# Fitting a minibinder to a comb jelly glutathione S-transferase

A tyrosine stood out from one helix of this binding site, offering its broad ring to the binder's strands. It belonged to the glutathione S-transferase Mu 2-like protein of Bolinopsis microptera, here paired with an 89-residue minibinder. Every structure and binding outcome below was computed rather than measured.

Target sequence: MTITLGYWDIRAKGEACRYLLRYSGVDWTDRRIEMTEEGYKSWYSEKLELGLDLPNLPYLIDGDIKITQSVAICRYLGRKFGLVPGDDEKDIVKNEMIEQEAVDLRAAFQEILKKDQFEEKKPAYFENLEKKLEILDKYIGDGPFVLGEKLTYVDFMLYEFVSQIRKLTAERVDKAENLARFLQIFQELPQLQDYFNSEKLAAEVPINPSFSAFPG

Starting binder: GEFVLFAPELGVVAHFARNPLGRPVAEVYVIDGDSLVFELDRRQERLLDRLERVEADPGSSPAERRRAAEELARALAEAVDEIEARRRQ

Co-folded model of the target and the binder:
């Protein structure tokens, strides 16, 4: 039975889910909806026909399991592929905190990317980012991953969102030495090498190209 | 139906429907591809009515159609900004 992940043809909330599916090696369908007038009409037409309890993008369909909300999808894939913390409460809490920090990082990044607000908002964003990266850097520690040797779904979320921020401001991300090391180690994961070494998806945009001042 | 306000240069892509009370609502797509759903206020409803009339009239100019779409798109963009600002509080 083939898993389907449905999302817009952008990175945004979908790319961490795609990394998890690619890492696992399962058969899956990458259903991408173009952000064109035709694509928006297509999604509008099928939105209520997929059997989703809370219709939205991204969605994941795995047989009888139908999920929306990107973090719910990442958590599901984490459990399915054994990419979750063990029983240590400190590890569980750290994973939950990093999950929320990754979500916050993405949201703050995407908020400044509106075409008419980008240059106005960028200075304050960078100032706040520097403070947040410094604190996060200390908390994640030496690695190789957030929970040391245990790879979990939050590493996929953190990698995607921090690496996108790095494209905007590599100097600030690289000052966070633990985060920079984490990005390097994650990028070297054997299961993702074919994807990372292919330049085909390097042209993917981080968010909705109709609205964004930053092409990626 | 399948009516789409497609004004990406103004940051707005929206669909319109009616809620169970018969009131017009917009579903507006935001920058990360999610959507916000809200009831139109009276001004937004009048702007939607104007756009629908202009698009239905074969005698309308491209400039008139663009102006009507832009006015509605700006009103929706303001509504989205206000909703998103409230969520951060």

That tyrosine was the target's Tyr40. Each variant was compared with the template, meaning the best design up to that point.

## The sheet and the strand beside Trp8

With valine 4 to methionine, the binder was predicted to grip the target far more tightly. On the first strand, valine had touched the target's Lys41, while methionine also reached Glu37, so a longer, flexible side chain probably covered this helix better. Elsewhere, the binder's Asp32 gained a hydrogen bond to the target's Gln110. This became the template.

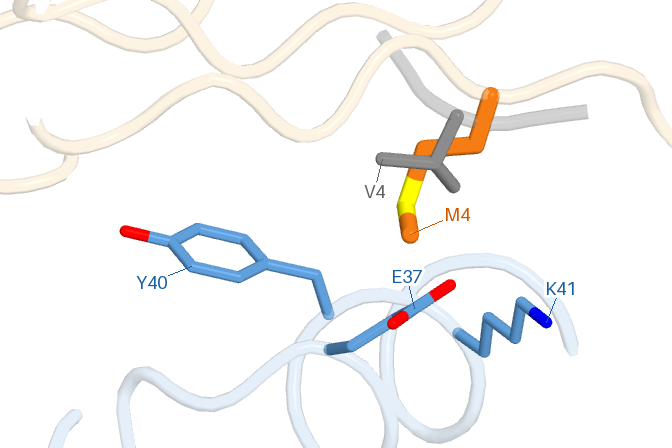
Valine 4 to methionine near Glu37, Tyr40 and Lys41, with the old side chain gray, the new one orange and target residues blue. These views use one predicted model apiece and draw its polar contacts as dashes; the text follows the consensus of the predictions, so the two can differ.

The model suggested that combining glutamate 2 to valine, valine 13 to tryptophan and tyrosine 29 to phenylalanine left affinity far lower. The original residues had rested against the target's Tyr44, Tyr40 and neighboring aromatics, but the variant could not be placed reliably. Tryptophan may have crowded Tyr40, though no single change could be blamed.

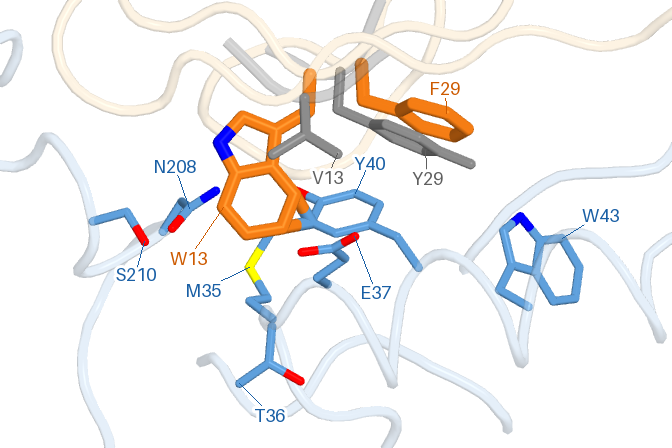
Tyrosine 29 to phenylalanine and valine 13 to tryptophan, with target residues including Tyr40 and Trp43.

I'd call glycine 33 to valine a heavy loser for predicted binding. On the fourth strand, glycine had made a backbone hydrogen bond to the target's Trp8. Valine pressed against Tyr7, Trp8 and Met35 instead, and the binder's neighboring Ile31 and Asp32 lost their backbone bonds to Asn208 and Tyr7. The added bulk apparently held the backbone away.

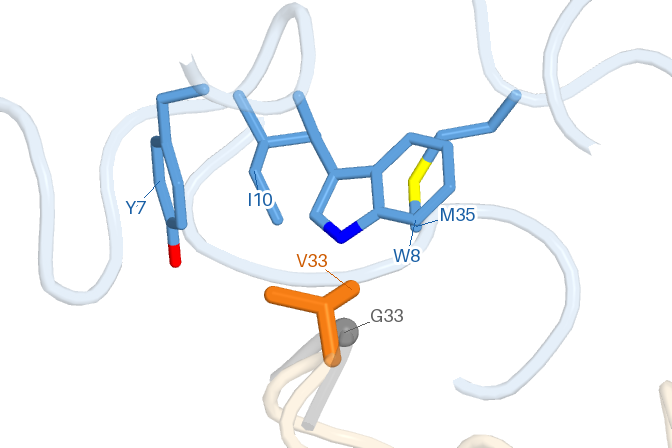
Glycine 33 to valine beside the target's Tyr7, Trp8, Ile10 and Met35.

## Around Tyr44 and Lys47

The histidine 15 to phenylalanine form gripped more tightly in the prediction. Histidine, on the second strand, had met only the target's Tyr44, whereas phenylalanine also lay against Tyr40 and Lys41. A nonpolar ring plausibly suited the tyrosine rings and the hydrocarbon stem of the lysine. The change joined the template.

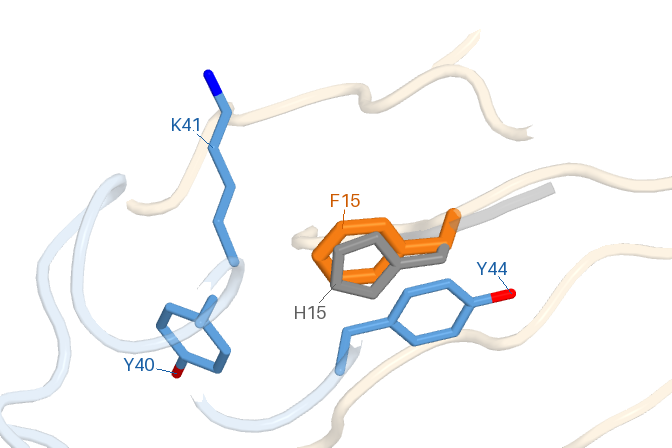
Histidine 15 to phenylalanine among the target's Tyr40, Lys41 and Tyr44.

According to the model, glutamate 27 to lysine left affinity far lower. This third-strand glutamate had leaned on the target's Tyr44 and formed a salt bridge with Lys47. Lysine gave up both and put positive charges side by side, the likely cause of the drop.

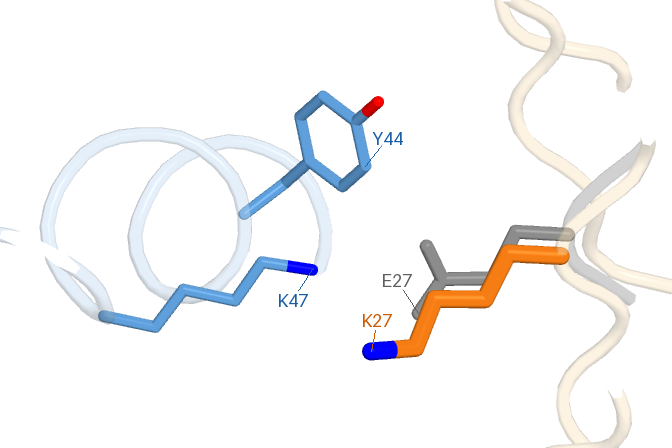
Glutamate 27 to lysine near the target's Tyr44 and Lys47.

I'd count glutamate 27 to glutamine a loser for modelled binding. Glutamine still hydrogen bonded to the target's Lys47, but lost the salt bridge and the Tyr44 contact. Opposite, neutral and like charges thus ranked in that order, suggesting that the attraction itself mattered.

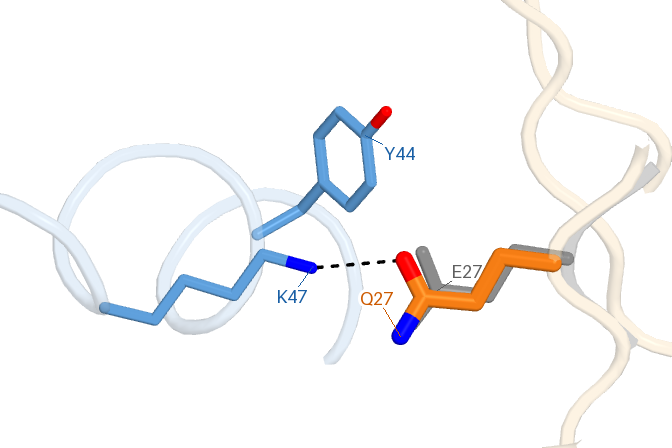
Glutamate 27 to glutamine near the target's Tyr44 and Lys47.

## The first strand and the Lys13 region

A binder carrying glutamate 2 to methionine, phenylalanine 6 to leucine and aspartate 34 to serine was expected to grip less tightly. Methionine preserved contact with the target's Tyr44, but leucine kept only Glu37 from the ring's footprint on Thr36, Glu37 and Tyr40. Serine traded a salt bridge with Lys13 for a glancing touch on Trp8. Either loss could have contributed.

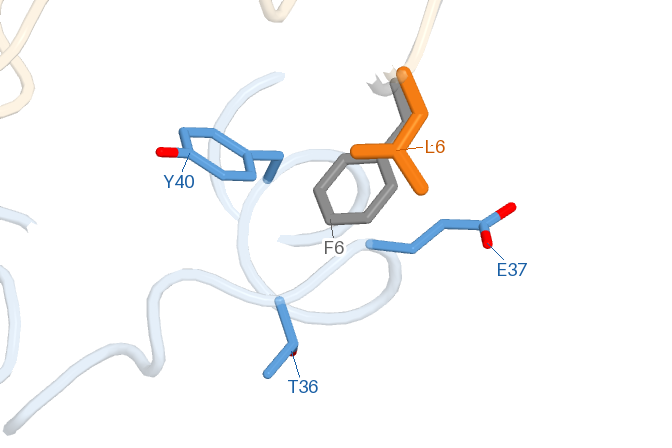
Phenylalanine 6 to leucine beside the target's Thr36, Glu37 and Tyr40.

The model put affinity far lower after phenylalanine 6 to isoleucine alone. Like leucine, isoleucine kept the target's Glu37 but let go of Thr36 and Tyr40. A smaller, branched side chain seemed unable to span what the flat ring had covered.

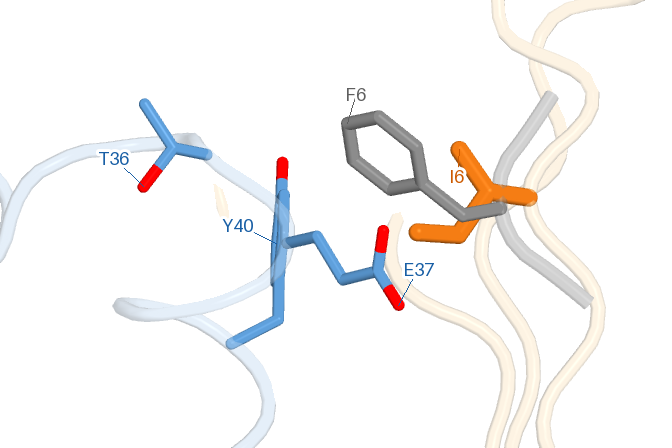
Phenylalanine 6 to isoleucine beside the target's Thr36, Glu37 and Tyr40.

I'd call the trio of methionine 4 to lysine, phenylalanine 15 to proline and aspartate 32 to serine a big loser for predicted binding. No dependable arrangement emerged. The changes removed nonpolar side chains from beside the target's Lys41 and an acid paired with Arg106. Proline may also have disrupted the strand, but the effects could not be separated.

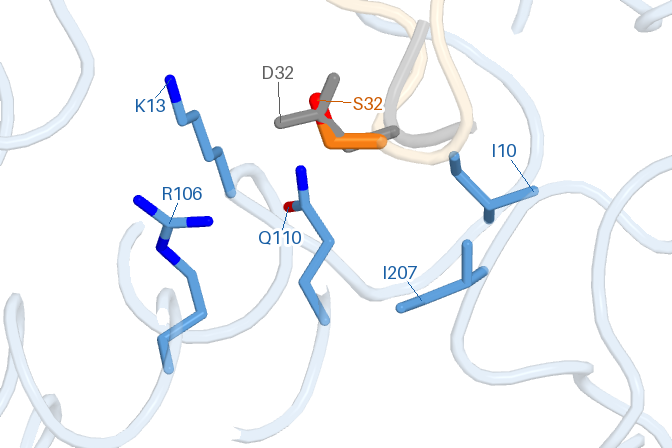
Aspartate 32 to serine, with target residues including Lys13, Arg106 and Gln110.

With aspartate 34 to serine, serine 35 to proline and glutamate 52 to lysine, the computed grip was tighter. Serine replaced the salt bridge to the target's Lys13 with a hydrogen bond, proline grazed Asn56, and position 52, on the first helix, still had no lasting target contact. The binder's Glu9 gained a salt bridge to Lys115. These contacts did not single out a cause, and all three changes entered the template.

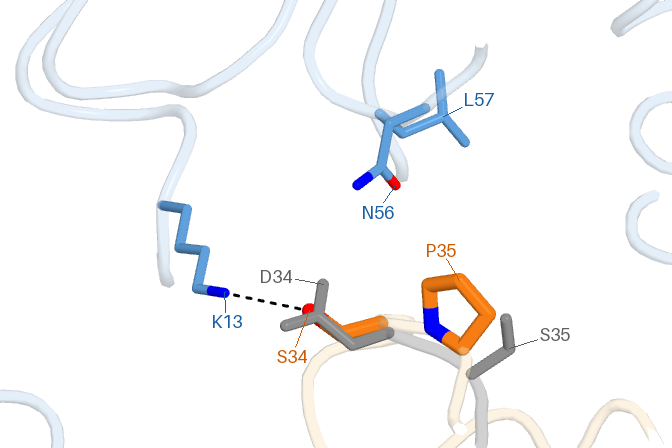
Aspartate 34 to serine and serine 35 to proline near the target's Lys13, Asn56 and Leu57.

## The loop facing Arg106 and Gln110

The model suggested that valine 30 to isoleucine left affinity about where it was. Valine, on the third strand, had only skimmed the target's Phe211, and isoleucine added an equally faint touch on Gln110. The salt bridge from the binder's Glu9 to Lys115 disappeared without evident cost. The template kept valine.

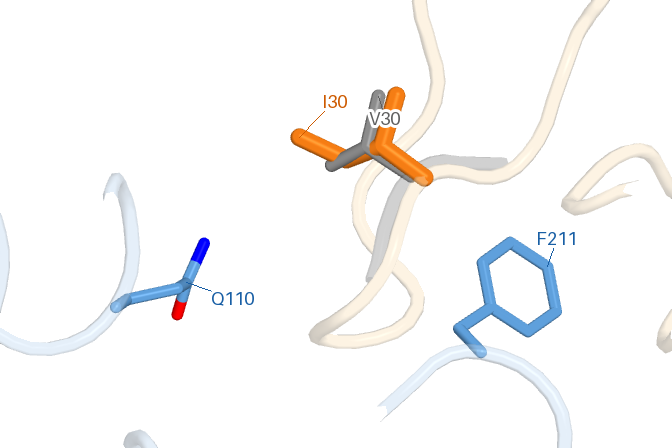
Valine 30 to isoleucine near the target's Gln110 and Phe211.

I'd rate aspartate 32 to leucine, serine 34 to tyrosine and glutamate 84 to tryptophan, taken together, a major loser for predicted binding. In this template, Asp32 formed salt bridges with the target's Lys13 and Arg106 and hydrogen bonds with Tyr7 and Gln110. Leucine merely rested against Gln110. Tyrosine lost the Lys13 hydrogen bond, and tryptophan, on the second helix, lost a salt bridge to Lys114. Bulky uncharged groups probably suited this basic surface poorly.

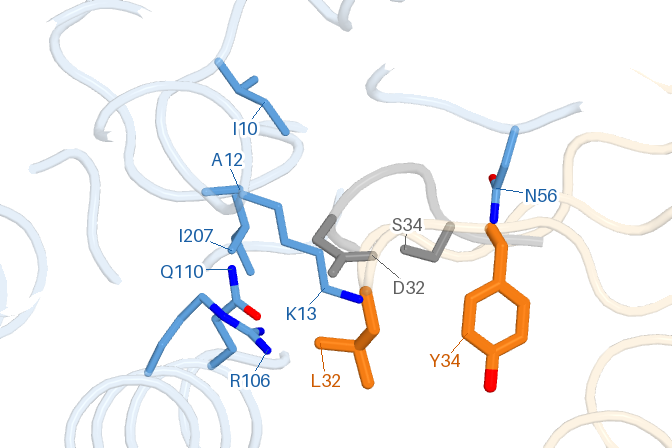
Aspartate 32 to leucine and serine 34 to tyrosine, with target residues including Lys13, Asn56, Arg106 and Gln110.

The aspartate 32 to asparagine form was predicted to hold on less tightly. Asparagine has nearly the same shape and kept the hydrogen bonds to the target's Tyr7 and Gln110, yet the salt bridges to Lys13 and Arg106 vanished. That pointed to the negative charge as the missing ingredient.

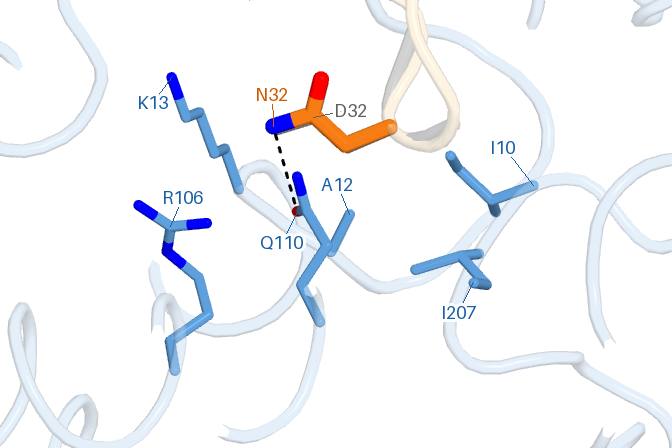
Aspartate 32 to asparagine, with target residues including Lys13, Arg106 and Gln110.

## The aromatic patch and the binder's second helix

Modelled affinity fell far lower with methionine 4 to isoleucine, proline 35 to glycine and glutamate 84 to arginine. Isoleucine kept the target's Glu37 and Lys41 but missed Tyr40, which methionine reached in this template. Glycine lost the light touch on Asn56, and arginine turned the Lys114 salt bridge into a meeting of like charges. Repulsion and reduced coverage may both have hurt.

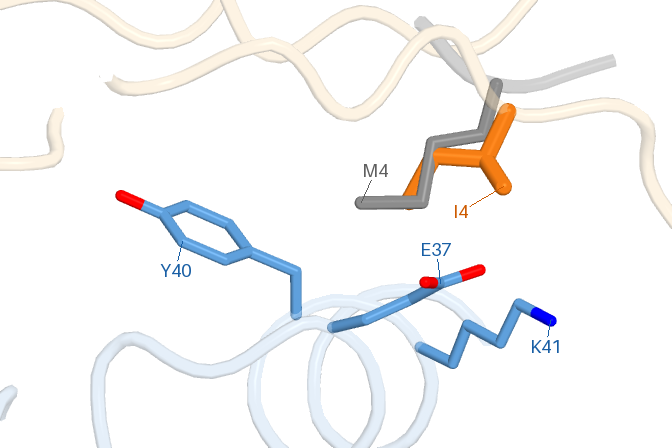
Methionine 4 to isoleucine beside the target's Glu37, Tyr40 and Lys41.

I'd call tyrosine 29 to leucine a severe loser for computed binding. From the third strand, tyrosine had nestled among the target's Trp8, Tyr40 and Trp43. Leucine no longer reached Trp43, and the binder's Phe15 slipped off Lys41. The aromatic cluster seemed to need a full ring to fill it.

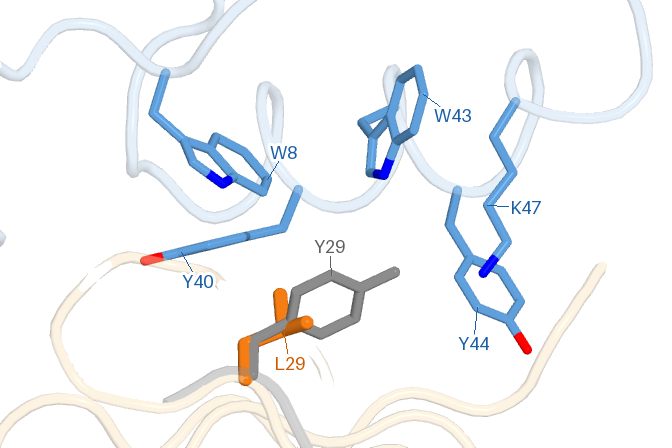
Tyrosine 29 to leucine, with target residues including Trp8, Tyr40 and Trp43.

Combining phenylalanine 6 to valine, tyrosine 29 to leucine and aspartate 81 to asparagine gave a far weaker predicted grip. Valine lost the target's Thr36, and leucine again missed Trp43. On the second helix, asparagine reduced the Lys114 salt bridge to a hydrogen bond and dropped Gln117. The leucine had been costly by itself, so the share of the other changes remained unclear.

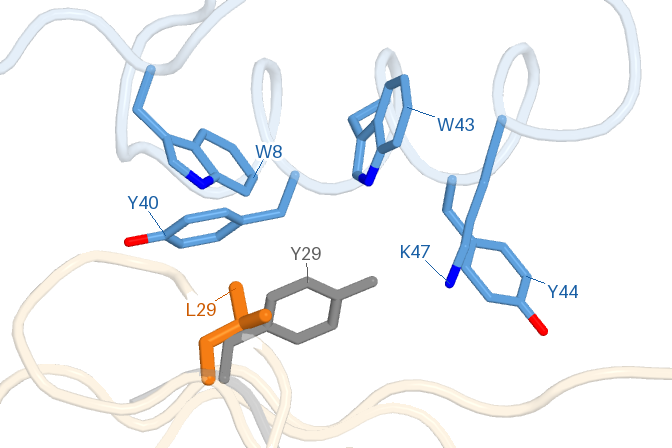
Tyrosine 29 to leucine in the combined variant, with target residues including Trp8, Tyr40 and Trp43.

## What the target wants

The best design carried valine 4 to methionine, histidine 15 to phenylalanine, aspartate 34 to serine, serine 35 to proline and glutamate 52 to lysine. Its interface was modelled with confidence, and its predicted binding was far better than the starting binder's.

Final binder: GEFMLFAPELGVVAFFARNPLGRPVAEVYVIDGSPLVFELDRRQERLLDRLKRVEADPGSSPAERRRAAEELARALAEAVDEIEARRRQ

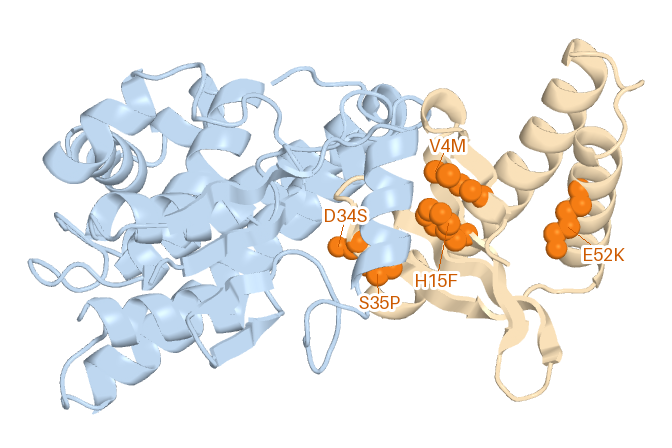
The whole final complex, with the target pale blue, the binder pale orange and side chains that differ from the start as orange spheres.

The predictions favored broad, largely nonpolar coverage of the target's Tyr40 helix: a long methionine at binder position 4 and aromatic rings at 6, 15 and 29. They also favored glycine at 33, which appeared to let the backbone bond to the target's Tyr7, Trp8 and Asn208. The binder's Ile31 lay against Leu113, Ile207 and Phe211 there, though it was never varied.

Around that core, the predictions favored acids facing the target's basic residues, most clearly Glu27 opposite Lys47 and Asp32 between Lys13 and Arg106. The binder's Asp81 and Glu84 paired with Lys114, but were changed only in combinations. The things to avoid were smaller aliphatic side chains in place of the rings, bulk at position 33, and neutralizing the acids at 27 and 32 or placing a positive charge against Lys47.